Interviewer: The target is a DUF1993 domain-containing protein from Betaproteobacteria.

Target sequence: MSAMSPTLSMYEASVPVFARYLNQLSAMLDLAQKHARKQGLDANTLLQARLSPTMYPFIKQVEIAAGFALRACAPLAGLDKPADPTHIDGFDSLQKRIQQVLAFLESITPERMAGSEDREFTSQAGLEPVSLRGPVFLTQYALPNFFFHVTTAYAILRHMGVGIGKSDYDGFHTYA

Starting nanobody: EVQLVESGGGLVQAGGSLRLSCVASGIPVSKLYVAWYRQPPGNERDWVATISRHNTNYADSVKGRFTVSRDNAKNTLYLQMNSLEPEDTATYYCWDILRNIWGQGTLVTVSS

The predicted pose of the binder on its target:
Amino acid sequence: MSAMSPTLSMYEASVPVFARYLNQLSAMLDLAQKHARKQGLDANTLLQARLSPTMYPFIKQVEIAAGFALRACAPLAGLDKPADPTHIDGFDSLQKRIQQVLAFLESITPERMAGSEDREFTSQAGLEPVSLRGPVFLTQYALPNFFFHVTTAYAILRHMGVGIGKSDYDGFHTYA
Amino acid sequence: EVQLVESGGGLVQAGGSLRLSCVASGIPVSKLYVAWYRQPPGNERDWVATISRHNTNYADSVKGRFTVSRDNAKNTLYLQMNSLEPEDTATYYCWDILRNIWGQGTLVTVSS
Repeated sequence: MSAMSPTLSMYEASVPVFARYLNQLSAMLDLAQKHARKQGLDANTLLQARLSPTMYPFIKQVEIAAGFALRACAPLAGLDKPADPTHIDGFDSLQKRIQQVLAFLESITPERMAGSEDREFTSQAGLEPVSLRGPVFLTQYALPNFFFHVTTAYAILRHMGVGIGKSDYDGFHTYA
Repeated sequence: EVQLVESGGGLVQAGGSLRLSCVASGIPVSKLYVAWYRQPPGNERDWVATISRHNTNYADSVKGRFTVSRDNAKNTLYLQMNSLEPEDTATYYCWDILRNIWGQGTLVTVSS
């Protein structure tokens, strides 16, 4: 009798991971918007909040997180990345962007990522490009950058008093 | 809490058909993003098919022979397997991609 293999493919380590956390981020956006309405807080005050003057505001953190899912999964799947949005200006446009990215991720089959573990991928990391083999590109570059922005978005919401916790962030934690 | 339970496996002759069920609880099947995978004896698991809100996709090896469908009334996903070949012998699993929940699997044996 066979047991489930513990091995993760490039697909299993990428698309499901990005999709899960984008769904969690979308749910946190809903909670943030409800919080702003309940407290009589201008939505733009929340969208433009930041942890430091030199860090991106909440709206940009969410936009960049969604973008990293595409910057990772499109090249791994051998697909052209969808165009960046021209206007992200509020909760509704952020949600539309997240759903657009999720739809793209859902179109990717595991077969599209076959062989990606042996290919090299180039991404612009600030002023210079980096070129990394597939597993390193995914695990040491793309996922950490994605989570950096998702976590920063979460932290900004917590700082602003939105009542979210670990269960909203990861969907694994449950509290009694 | 979401649970998935596969059933419908068994022994079938080459060329035959079999329908697998994946019964979901804790979430409507219409909202599931689910893949079917299979693990042949002694081998790594292979992707079979995926059904999401917008798409249904099949591995090249099963296209035209296998069909995934939903039954909202029974909260069940089906994998209809036709024209079965001995190479289709495996334990078949359904996987909730977003929640990372796997069923326990159901064994399909295709005899020559």

Designer: Every structure and outcome here comes from computation rather than measurement.

Interviewer: What does Y33->D/R99->S do to the binder?

Designer: It is predicted to be very harmful. In the parent, Y33 in CDR1 rests against target E106, while R99 in CDR3 grazes target R20 and F172. The mutant has no reliable placement on the target. Aspartate may be repelled by E106, but either mutation could contribute. The starting design remains the parent.

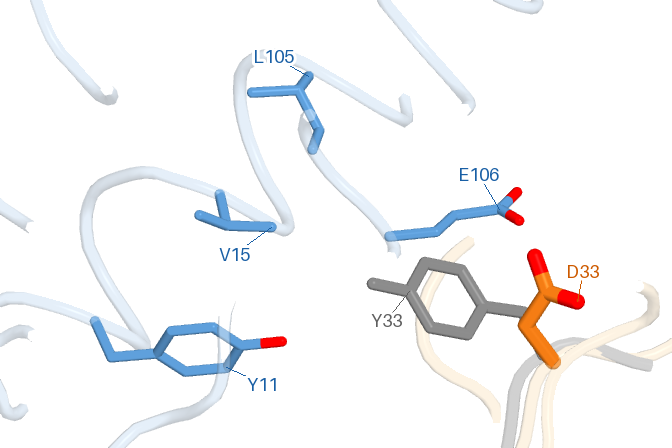
Y33->D, overlaid on the parent's pose, with the old side chain gray, the new one orange, and target Y11, V15, L105 and E106 blue. Here and below, any dashes link polar atoms that lie close in one sampled model; the description keeps to bonds found in a majority of the models.

Interviewer: And Y33->I/Y58->W?

Designer: That design ranks far lower. I33 still lies against target E106, and W58 in CDR2 only brushes target E111, as the tyrosine does. The contacts don't explain the drop, which could reflect the lost ring at 33 or the added bulk at 58.

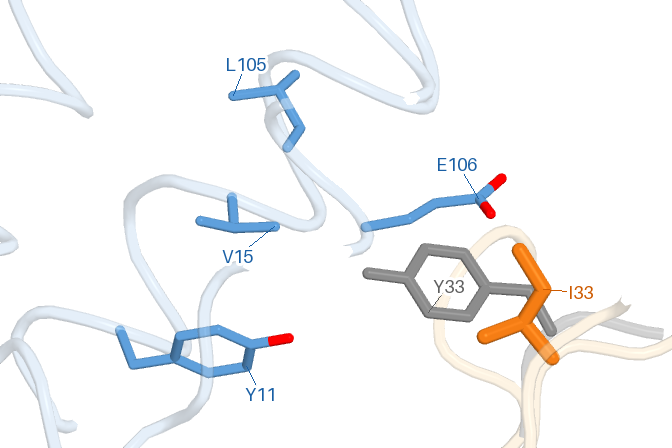
Y33->I beside target Y11, V15, L105 and E106.

Interviewer: What about A59->K, in CDR2?

Designer: Predicted binding is essentially unchanged. Alanine hardly reaches target E111, whereas the long, positive lysine lies against it and forms a salt bridge. The cost of shedding water and fixing a flexible side chain may cancel the attraction. The parent keeps A59.

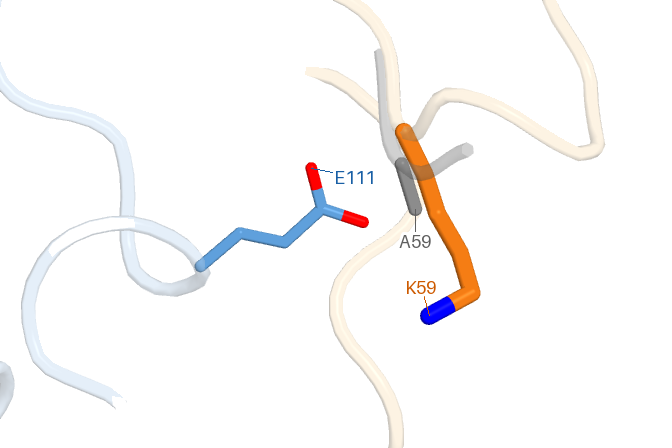
A59->K beside target E111.

Interviewer: How does R53->N, in the same loop, fare?

Designer: It is predicted to be harmless, with no real gain. The arginine's salt bridge to target E106 disappears, and asparagine only skims that residue. Binder H54 picks up a hydrogen bond to E106, which may compensate, or the bridge may simply matter little. The mutation is not kept.

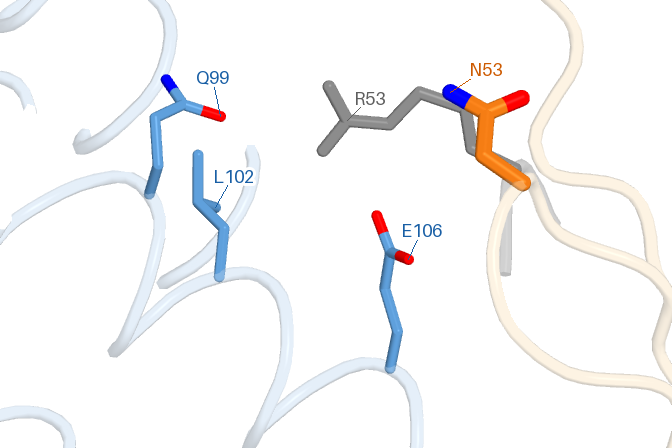
R53->N with target Q99, L102 and E106.

Interviewer: What happens with R53->P/W95->F?

Designer: This is expected to be a much weaker binder. The parent has R53 paired with target E106, and W95 in CDR3 lying across target E12 and P16. No dependable pose emerges for the mutant. Proline could distort CDR2, or the smaller phenylalanine could cover the target helix less well.

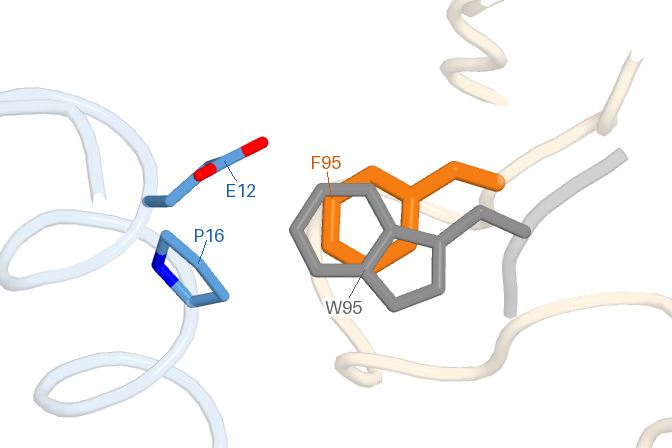
W95->F with target E12 and P16.

Interviewer: Suppose the pair is Y33->F/R53->P.

Designer: It ranks about level with the parent, which stays. F33 rests on target E106 as tyrosine does, so the hydroxyl looks dispensable. P53 gives up the salt bridge and scarcely meets E106. Since proline is tolerated here, W95->F becomes the likelier cause of the previous loss.

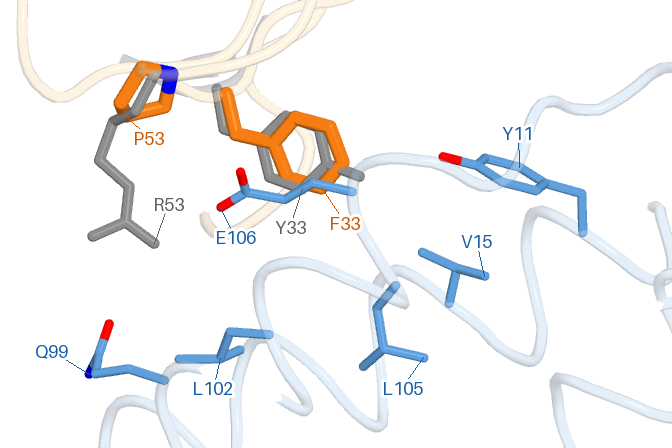
Y33->F/R53->P with target Y11, V15, Q99, L102, L105 and E106.

Interviewer: And R53->K alone?

Designer: Predicted binding is about the same, and the parent is retained. Lysine preserves the positive charge, yet loses the bridge to target E106 and finds no lasting contact. Together with the asparagine and proline results, this suggests the bridge contributes little.

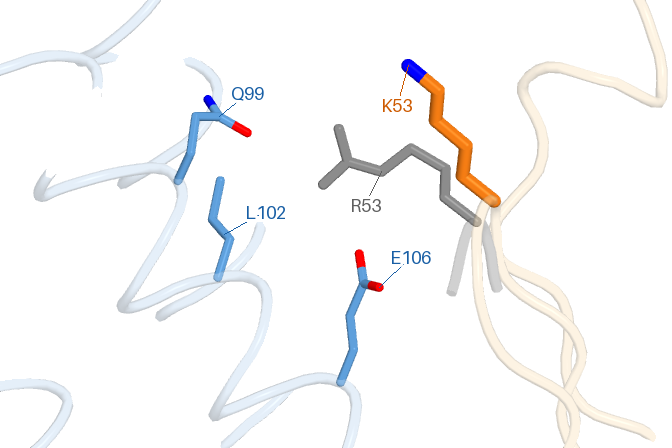
R53->K with target Q99, L102 and E106.

Interviewer: What does I97->L do in CDR3?

Designer: It is predicted to be helpful. Isoleucine sits against target P16, and leucine holds that contact while also reaching target Y11. The two are the same size, but leucine branches farther from the backbone, which probably fits these two rings better. This design becomes the parent.

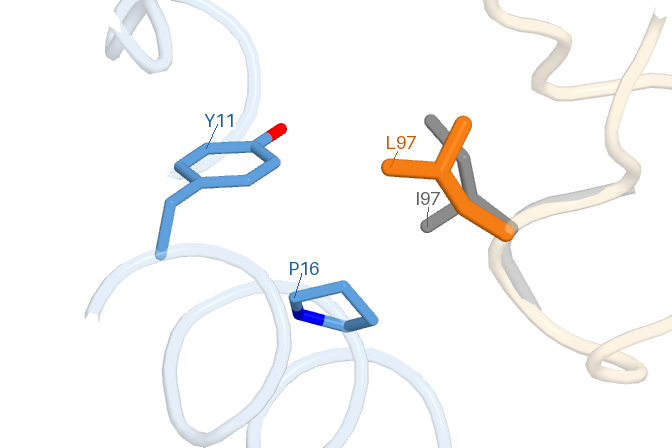
I97->L with target Y11 and P16.

Interviewer: On that parent, how does Y33->R compare?

Designer: It ranks lower and is set aside. Arginine lies against target E106, as tyrosine does, but no salt bridge appears despite their opposite charges. The position seems to value a flat aromatic face more than a complementary charge.

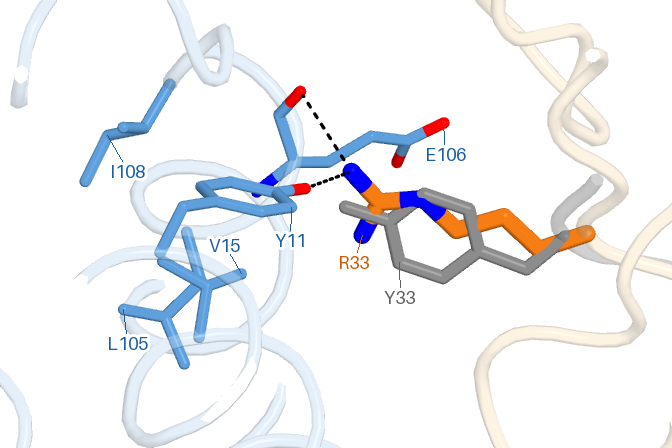
Y33->R among target Y11, V15, L105, E106 and I108.

Interviewer: What about W95->F/R99->D?

Designer: Predicted binding is sharply reduced. In the parent, W95 covers target E12 and P16, and R99 lightly touches target R20 and F172. The mutant cannot be placed with confidence. Both designs with F95 share that problem, which hints that the larger ring matters, though reversing the charge at 99 could also be responsible.

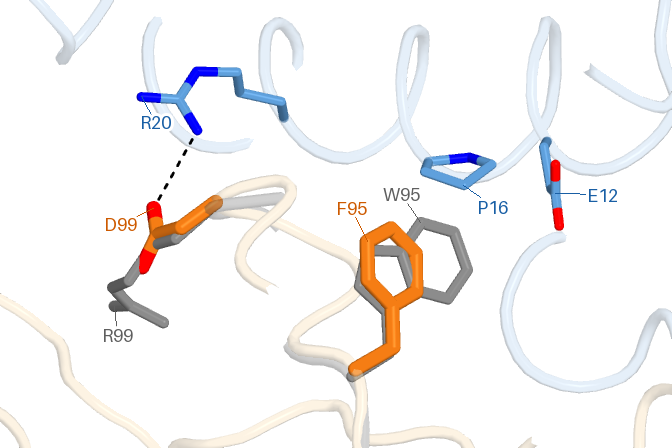
W95->F/R99->D with target E12, P16 and R20.

Interviewer: And R53->Y/L98->F?

Designer: The pair is predicted to be very harmful. In this parent, R53 only grazes target Q99 and E106, while L98 in CDR3 sits on target A19 and hydrogen-bonds through its backbone to target R20. The mutant has no trustworthy pose. Given the earlier tolerance at 53, crowding by F98 is plausible, but neither mutation is isolated.

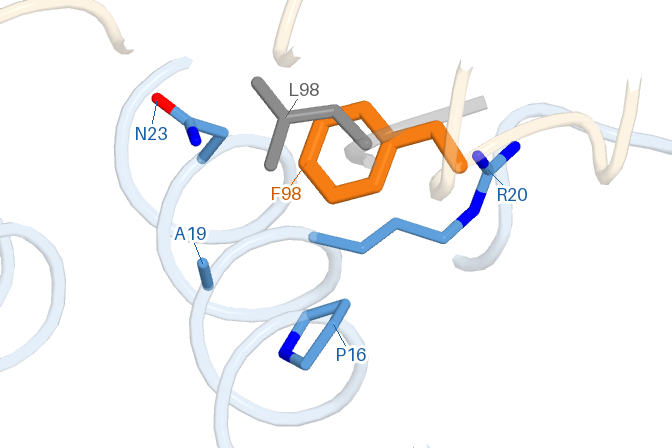
L98->F with target P16, A19, R20 and N23.

Interviewer: How does Y33->D/A59->M turn out?

Designer: It ranks far below the parent. Y33's contact with target E106 and A59's faint one with target E111 give way to an uncertain placement. Aspartate at 33 has now fared poorly with different partners, consistent with a cost for replacing the ring with a negative charge beside a glutamate.

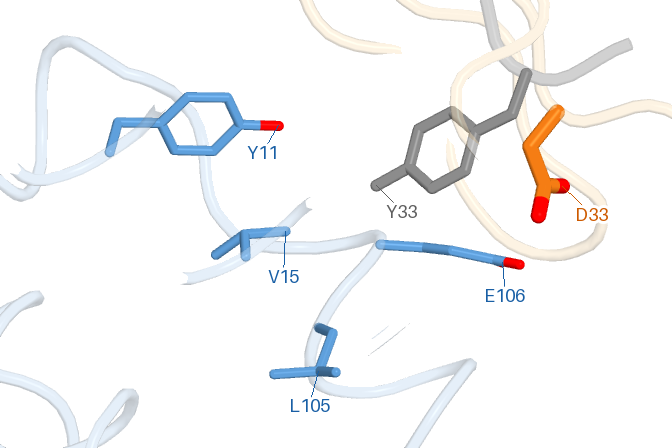
Y33->D with target Y11, V15, L105 and E106.

Interviewer: What does L98->V do by itself?

Designer: The design is expected to be a weaker binder. Valine keeps the backbone hydrogen bond to target R20 and leans against that residue, but loses leucine's packing with target A19. It is probably too short to cover that small hydrophobic spot. The parent keeps L98.

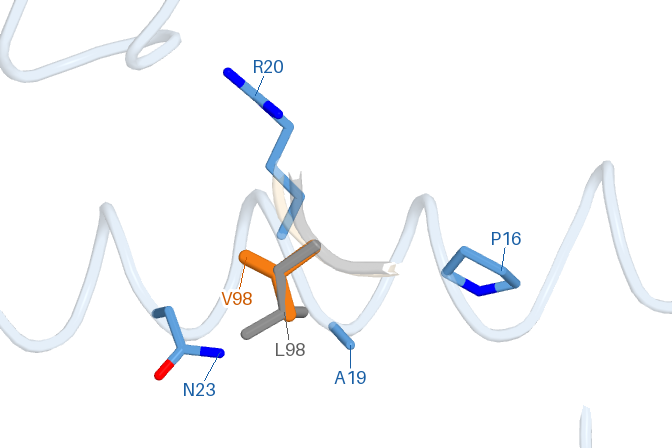
L98->V with target P16, A19, R20 and N23.

Interviewer: And R99->F, next door?

Designer: Predicted binding is greatly reduced, so R99 stays. Both side chains make only glancing contact with target R20 and F172, which leaves the loss unexplained. An effect on the shape of CDR3 is possible. It also means the mutations at 99 could account for some of the losses in the earlier pairs.

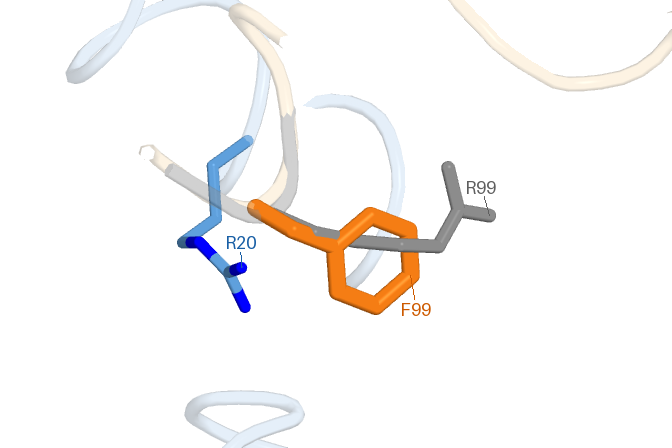
R99->F beside target R20.

Interviewer: What happens with Y33->W/L98->I?

Designer: Predicted binding is improved, and both are carried forward. Where tyrosine rests on target E106, W33 spreads over V15, A19 and L105 as well. I98 retains the contact with target A19 and the backbone bond to R20, and adds packing with N23. Elsewhere, binder H54 gains side-chain and backbone hydrogen bonds to target E106, and the backbone of binder R99 bonds to target R20. The larger ring plausibly fills a hydrophobic patch between helices, but the credit belongs to the pair.

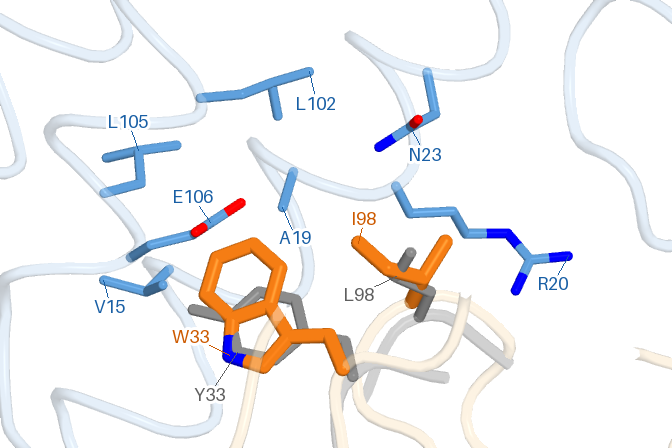
Y33->W/L98->I with target V15, A19, R20, N23, L102, L105 and E106.

Interviewer: Which design is best overall?

Designer: The one carrying Y33->W/I97->L/L98->I. It ranks far higher than the start, and its interface is predicted with confidence.

Final sequence: EVQLVESGGGLVQAGGSLRLSCVASGIPVSKLWVAWYRQPPGNERDWVATISRHNTNYADSVKGRFTVSRDNAKNTLYLQMNSLEPEDTATYYCWDLIRNIWGQGTLVTVSS

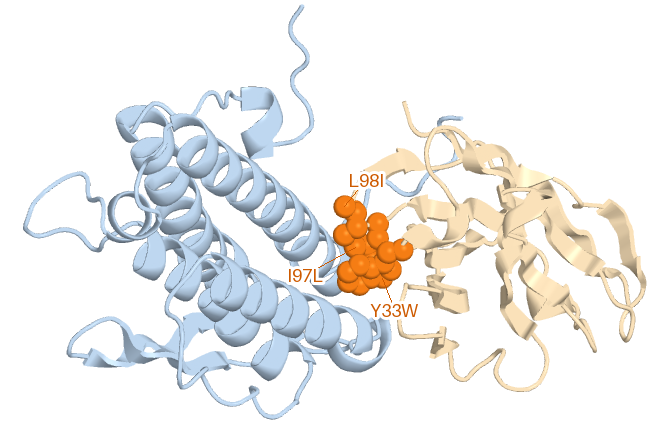
The whole final complex, with the target pale blue, the binder pale orange, and the side chains of W33, L97 and I98 as orange spheres.

Interviewer: What does this target want from a binder?

Designer: The predictions favor well-fitted hydrophobic side chains against its helices. Binder position 33 suits an aromatic ring, with tryptophan spanning target V15, A19, L105 and E106. In CDR3, they favor W95 over target E12 and P16, leucine at 97 against Y11 and P16, and leucine or isoleucine at 98, long enough to reach A19. Arginine is worth keeping at 99 despite its sparse contacts.

Positions never varied here supply much of the remaining modelled interface. Binder R45 forms a salt bridge with target E12, binder W47 covers target T109 to E111, and binder Q39, Y93 and W102 pack around target M4. Binder S52 and H54 hydrogen-bond to target E106.

The predictions disfavor a charge at 33, valine at 98 and phenylalanine at 99. Less certainly, since they appear only in pairs, isoleucine at 33 and phenylalanine at 95 or 98 also look costly. Salt bridges from 53 or 59 bring little predicted benefit.